Designing a minibinder against a bacterial cupin

A protein surface that mixes charged side chains with nonpolar ones, and strands with loops, poses a problem of compensation: a binder must displace water and repay each polar group it buries. Our target, a bacterial protein of the quercetin dioxygenase-like cupin family, offers such a site.

Target sequence: MPDLATALARTHTHETEKTDWGRLVWMVSGKLGNSTTMTLGRCYIEPGMENPRHYHPNCDEILHVLQGTIDHSFDDETVRMNAGDTISIPQGVFHNARNVGTDVAIFVISFSTPDRQVIGEN

Starting minibinder, 67 residues: SPRIARLPTLLQYKDEDGEPRELPVEFIYDANKDKLYWKYTVTPPKEASKKLKEVHEEVKNLLKGLF

Here is the predicted structure of the unmutated complex.
């Protein structure tokens, strides 16, 4: 039977990865023990900063902007996204987000794997 | 099919305080594109990212030599 105590991820159980451009906050993943099929996190990018371009070799990604404005790359193209916008990023597509606003950009990220892998460029 | 060489390694770097650290990475060279990539599961901290950039051409040339 599913166990509610394992299924519920309260804020104190989240795992934060601090970076020089912001942070990643993991809420659901295989590593956290609360999913065998998917990963869910939040990404914070400071004004004027960006995460490195990368792709995921083992999953698709959905990214939904909660706050701010980003320029999101998608292979050789770039699109501006505002709060409320959503992008579906297929496995193998290079992407990143640049915060072009004056406040922290916040977006939800989900992955079709419990164990997200990353292939970086530069 | 693309021609690919892979090198799993523990990237040696010094953190902000000068302490030795390791980051598991796999370098991936794509001979068709003549490009080097790296694979990770934990986002590289700033000093590890700097080290990745420092070793980029050396690792690329090493793996390129396999083709």
């Amino acid at each position: 039977m599913p166990d509610l105590a394992t299924a519920l991820a309260r804020t104190h159980t989240h795992e934060t990865e601090k970076t020089d451009w912001g942070r990643l906050v993991w809420m659901v993943s295989g590593k956290l023990g609360n999913s065998t099929t998917m990963t869910l996190g939040r990404c914070y990018i400071e004004p004027g900063m960006e995460n490195p371009r990368h792709y995921h070799p083992n999953c698709d990604e959905i990214l939904h902007v909660l706050q701010g404005t980003i320029d999101h790359s998608f292979d050789d193209e770039t699109v501006r996204m505002n709060a409320g916008d959503t992008i579906s990023i297929p496995q193998g597509v290079f992407h990143n987000a640049r915060n072009v606003g004056t406040d922290v950009a916040i977006f939800v990220i989900s992955f079709s794997t419990p164990d997200r892998q990353v292939i970086g460029e530069n | 099919s693309p021609r690919i060489a892979r090198l799993p390694t523990l990237l040696q770097y010094k953190d902000e305080d000068g302490e030795p650290r390791e980051l598991p990475v796999e370098f991936i060279y794509d001979a068709n594109k003549d490009k080097l990539y790296w694979k990770y599961t934990v986002t590289p901290p700033k000093e590890a990212s700097k080290k990745l950039k420092e070793v980029h051409e050396e690792v690329k040339n090493l793996l390129k030599g396999l083709f």

All structures and binding effects here are computed estimates that only experiments could confirm. Each step mutates the parent, meaning the best binder so far.

Step 1. I28V and Y40S alter the binder's second and third strands. The starting design has no reliable pose, so the old residues have no assignable contacts. Against this parent, the pair is predicted to make a poorer binder. The variant cannot be placed either, and is dropped.

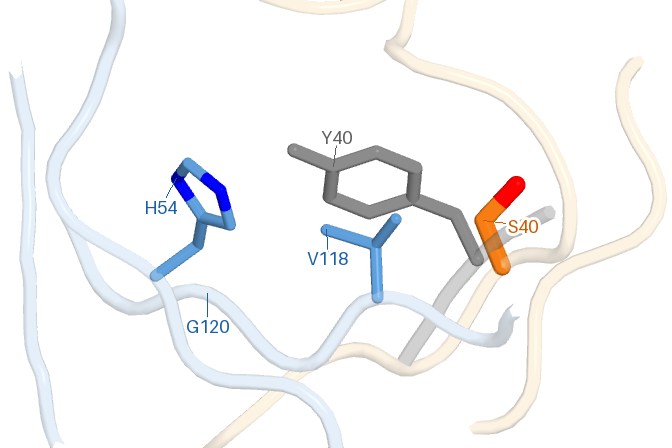
Binder mutation Y40S with target H54, V118 and G120, showing the old side chain in gray, the new one in orange and target residues in blue. In every panel, a dashed line is a polar contact in that particular model; the description keeps to bonds found in a majority of the models.

Step 2. Y40F removes a hydroxyl, and T41W puts an indole in the following loop; neither old residue has known partners. The variant is expected to bind about the same as the parent. Its pose remains uncertain, and the parent stays.

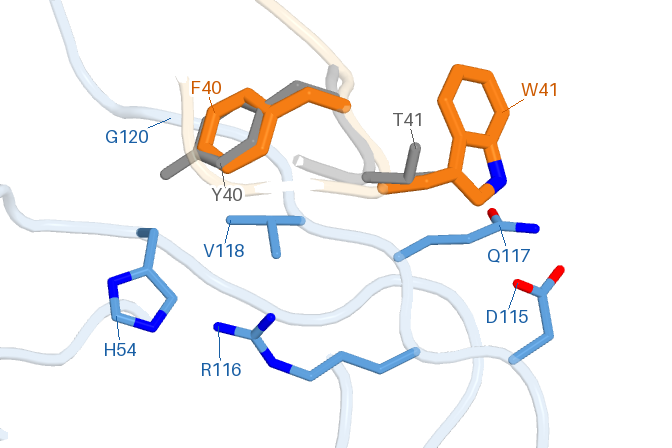
Y40F and T41W with target H54, D115, R116, Q117, V118 and G120.

Step 3. K39R and Y40R place adjacent arginines in the third strand. In simulations, this variant is predicted to bind less favorably than the parent. No dependable contacts are available to explain why.

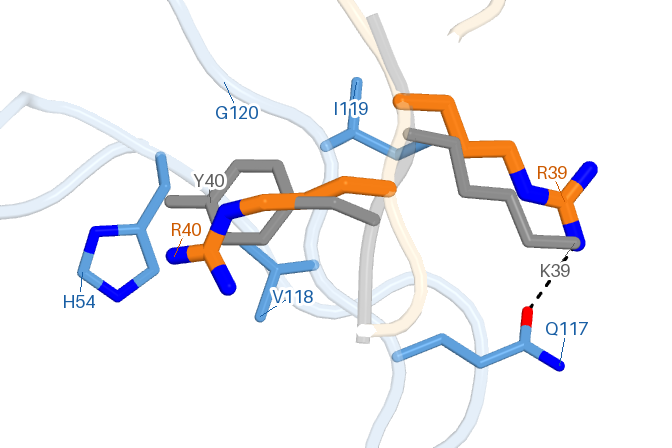
K39R and Y40R with target H54, Q117, V118, I119 and G120.

Step 4. K39V trades a flexible, charged side chain for a branched one that generally suits strands. Predicted binding is essentially unchanged. The binder still finds no definite position, so K39 remains.

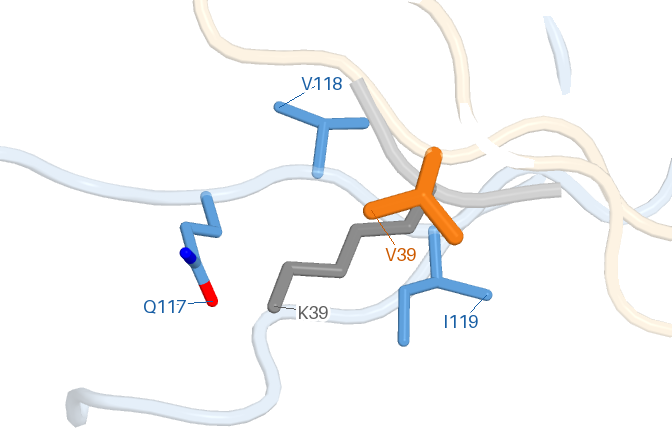
K39V with target Q117, V118 and I119.

Step 5. T43D adds a negative charge to a binder loop, while K53L removes a positive one from the helix. Relative to the parent, the variant is expected to bind worse. With the pose unresolved, we cannot say why.

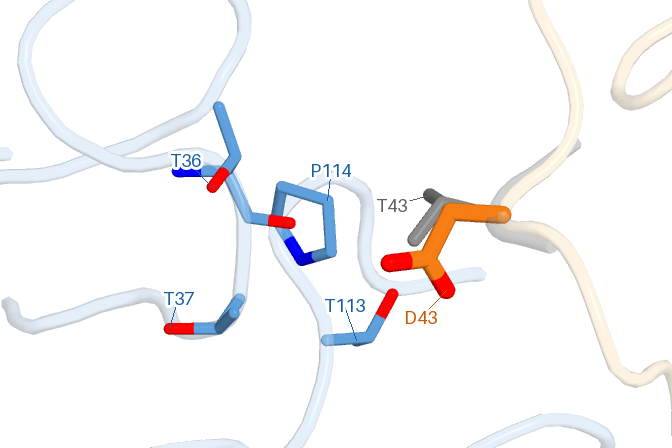
T43D with target T36, T37, T113 and P114, the old binder laid onto the new pose.

Step 6. Y40I, on its own, replaces an aromatic ring with a branched aliphatic group. The variant's computed binding is less favorable than the parent's. The ring may matter, though there is still no trustworthy pose to show how.

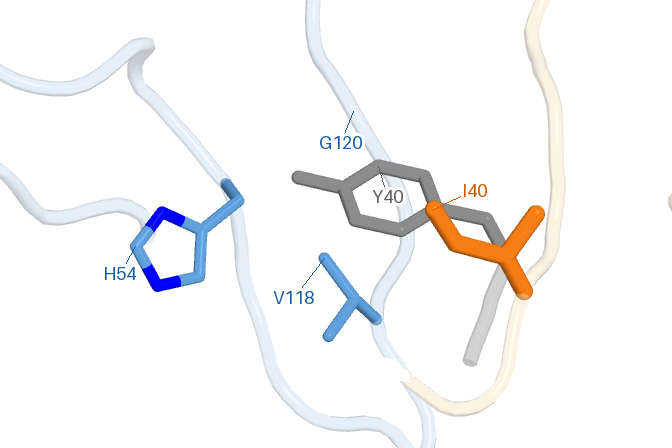
Y40I with target H54, V118 and G120.

Step 7. K46A and S49T change two helix residues with no established contacts. Against the parent, they are predicted to make a far better binder, and both are carried forward. A defined pose emerges: binder A46 rests against target D20, which binder T49 just grazes. A small side chain at 46 may let the helix approach, but neither mutation is tested alone.

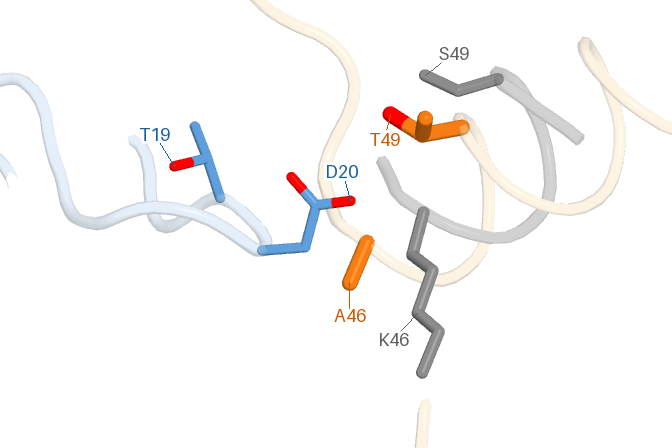
K46A and S49T with target T19 and D20.

Step 8. Y40M and T43Y come together. In the parent, Y40 lies against target V118 and shares a backbone hydrogen bond with it, while T43 hydrogen-bonds to target E17 and touches T19 and L24. The variant is expected to bind worse. M40 keeps the backbone bond but loses the packing. Y43 leaves E17, touching target W21, L24, P52 and V118 and hydrogen-bonding to N51 and H54. These new contacts apparently fail to repay the losses.

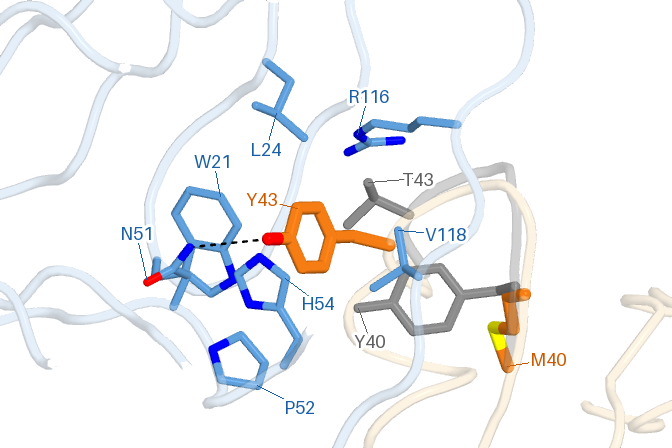
Y40M and T43Y with target W21, L24, N51, P52, H54, R116 and V118.

Step 9. K39F replaces a lysine that hydrogen-bonds to target Q117 and lies against Q117 and I119. In simulations, the variant is predicted to bind more favorably, and it becomes the parent. F39 covers both residues without the hydrogen bond, while binder T43 loses its backbone bond to target E17 and its contact with T19. A broad nonpolar ring plausibly suits this patch better than a charge that is costly to desolvate.

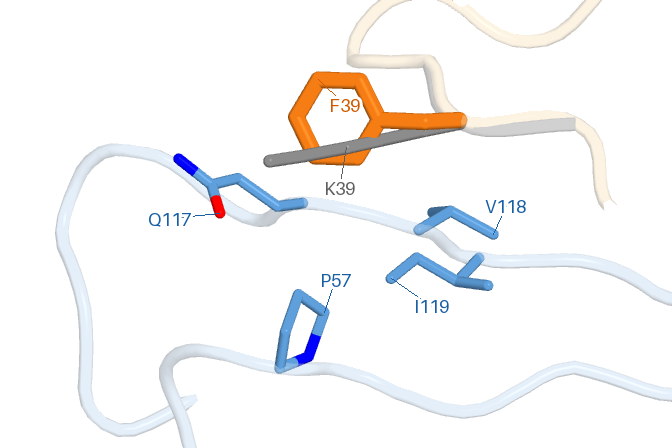
K39F with target P57, Q117, V118 and I119.

Step 10. Y40V and T43Y replace the tyrosine on target V118 and the threonine on target E17 and L24. The predicted result is a far poorer binder. V40 retains both backbone pairing and packing, whereas Y43 abandons E17 and hydrogen-bonds to target W21. Binder T41 also loses target Q117. Either mutation, or both, could be responsible.

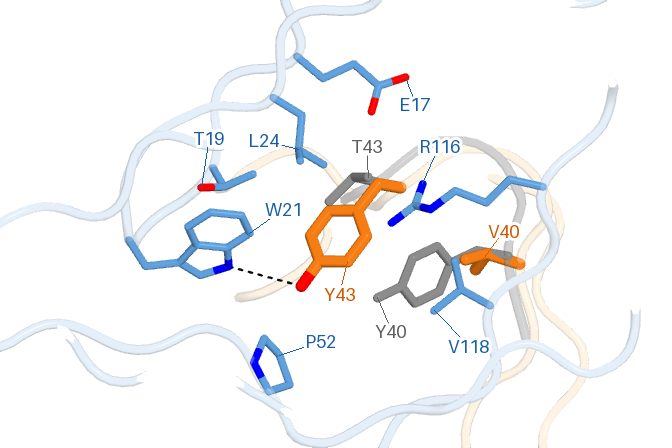
Y40V and T43Y with target E17, T19, W21, L24, P52, R116 and V118.

Step 11. W38Q alters a residue that pairs its backbone with target G120 and contacts N122. Relative to the parent, the variant is expected to bind better, and Q38 is kept. It preserves both interactions, and binder T43 regains its backbone bond to target E17. Perhaps shedding the bulky indole lets the strand settle more comfortably.

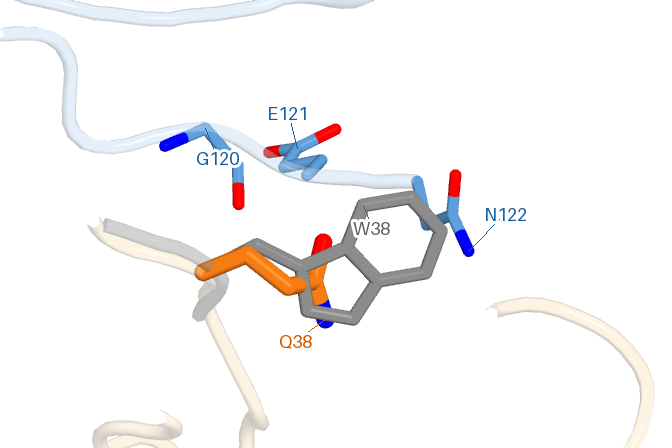
W38Q with target G120, E121 and N122.

Step 12. Q38I changes the glutamine beside target G120 and N122, and V55I changes a helix residue with no lasting target contact. The variant's computed binding is about as favorable as that of the parent, which stays. I38 keeps the backbone bond and packs against G120 instead of N122, suggesting that this position tolerates different medium-sized side chains.

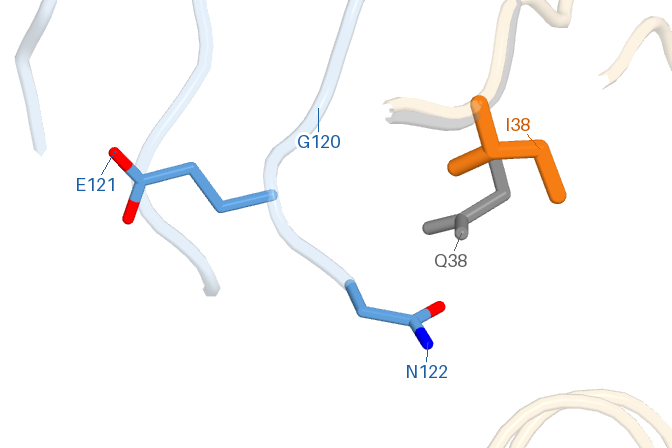
Q38I with target G120, E121 and N122.

Step 13. Y40I returns, now in a parent whose Y40 pairs with and leans on target V118. It is predicted to leave a far poorer binder. The defined pose disappears. Since isoleucine is hydrophobic too, the ring's size or flat shape is probably what counts.

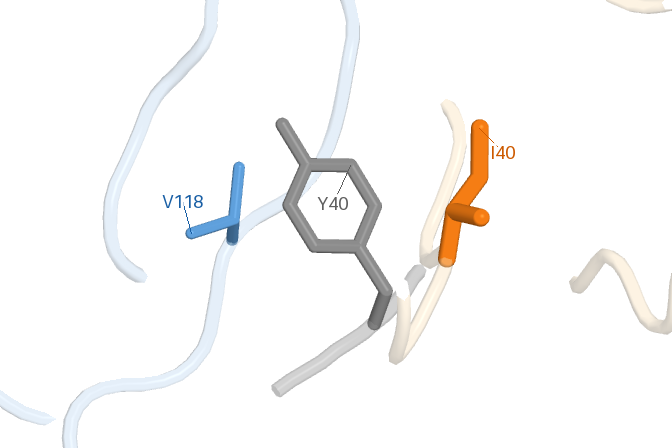
Y40I with target V118.

Step 14. T49Q lengthens a helix residue that only brushes target D20. This variant is expected to bind much worse than the parent. Q49 instead skims target N122, and binder Q38 loses its contact there. The longer chain may disturb the local fit, though such small shifts hardly explain so large a loss.

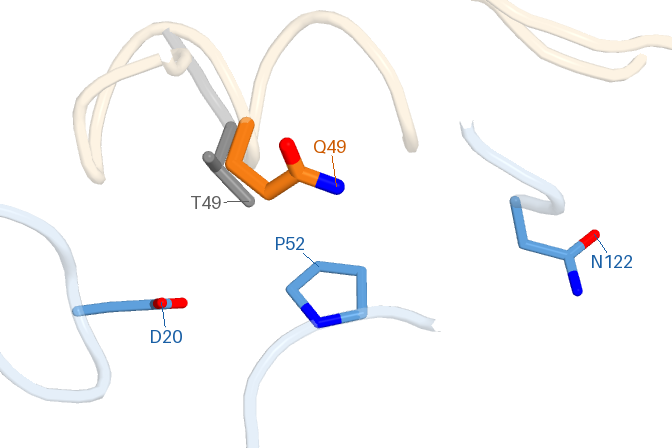
T49Q with target D20, P52 and N122.

Step 15. K53L removes a lysine in marginal contact with target D20 and N122. Computed binding is far less favorable than the parent's, and no reliable pose remains. Attraction to the acidic D20 may contribute, since opposite charges interact without close packing.

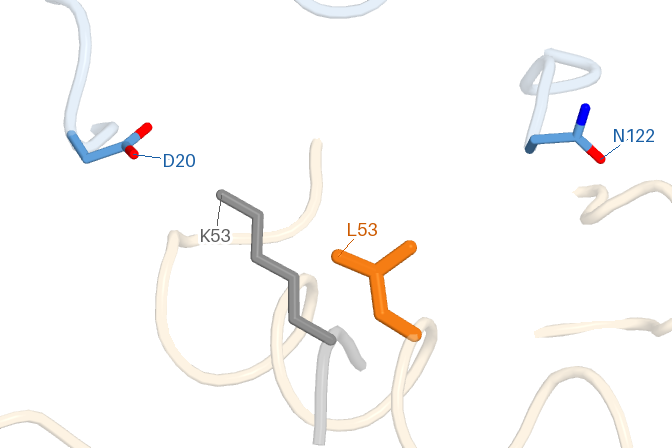
K53L with target D20 and N122.

Step 16. T41L and T49N replace one threonine resting on target Q117 and another at the edge of D20. Together they are predicted to give a far poorer binder. Yet L41 still contacts Q117, and N49 gains a hydrogen bond to D20. Binder T43 shifts its packing from target E17 to T19, while binder V42 meets E17. These contacts do not clearly explain the loss.

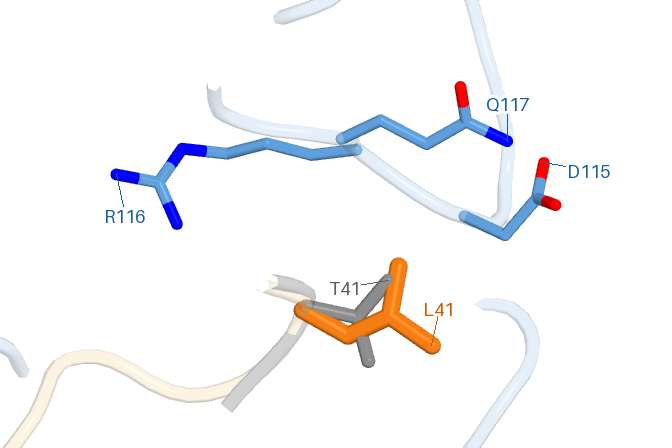
T41L with target D115, R116 and Q117.

Step 17. A46I enlarges the alanine against target D20, and L52Q puts a polar group where leucine lightly touches target N122. The variant is expected to bind much worse than the parent, and the pose becomes uncertain. Crowding at 46 is plausible, but L52Q could also unsettle the helix.

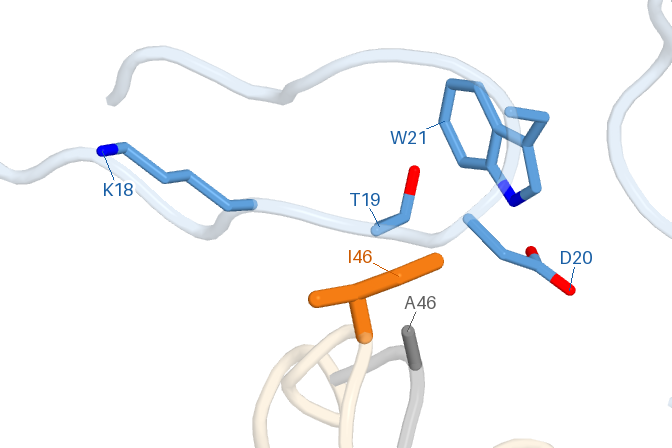
A46I with target K18, T19, D20 and W21, the variant laid onto the earlier design's pose.

Step 18. F39V shrinks the side chain spanning target Q117 and I119. In simulations, the variant is predicted to bind far less favorably than the parent. V39 reaches only I119, and binder I28 loses its own contact there, so valine seems too short. Its neutrality in step 4 was relative to lysine, in a binder without a settled interface.

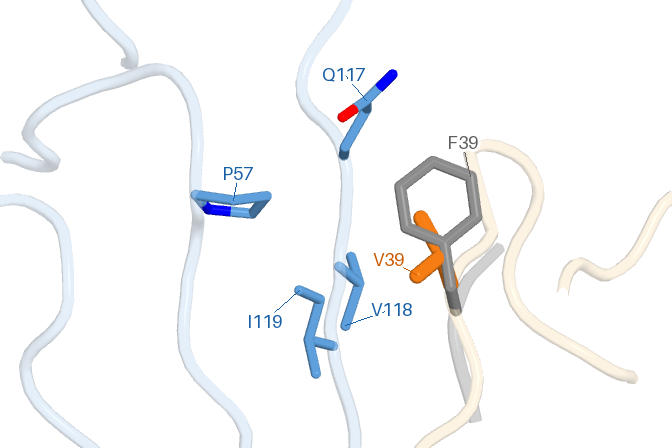
F39V with target P57, Q117, V118 and I119.

The best design is the one from step 11, which carries W38Q, K39F, K46A and S49T and is predicted to bind far better than the start.

Final sequence: SPRIARLPTLLQYKDEDGEPRELPVEFIYDANKDKLYQFYTVTPPAEATKKLKEVHEEVKNLLKGLF

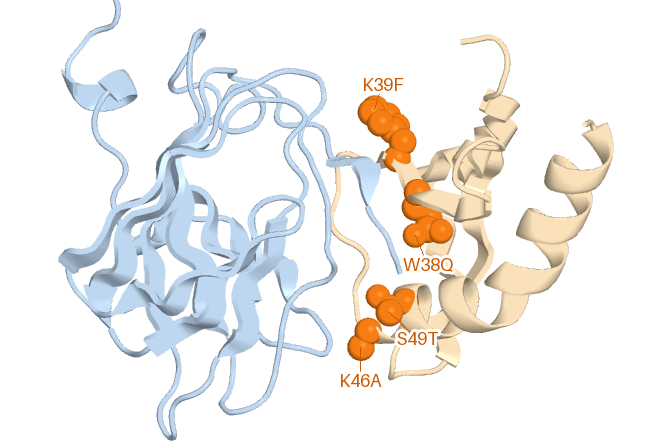
The whole final complex, with the target pale blue, the binder pale orange and side chains that differ from the start as orange spheres.

What does this target want? The predictions favor a binder strand that pairs backbone to backbone, through positions 38 and 40, with target G120 and V118. Along it they favor a medium-sized residue at 38, phenylalanine at 39 across target Q117 and I119, and an aromatic ring at 40. Binder Y37, never varied, covers target F94 and I119 through E121, while binder I28 and T41 add packing on I119 and Q117 respectively.

Beyond the strand, the favored binder has T43 hydrogen-bonded to target E17, and it presents a small A46, a compact T49 and a positive K53 near target D20. The predictions argue against valine at 39, nonaromatic residues at 40, longer amides at 49 and leucine at 53. Bulk at 43 or 46 also looks unfavorable, although that evidence comes only from paired mutations.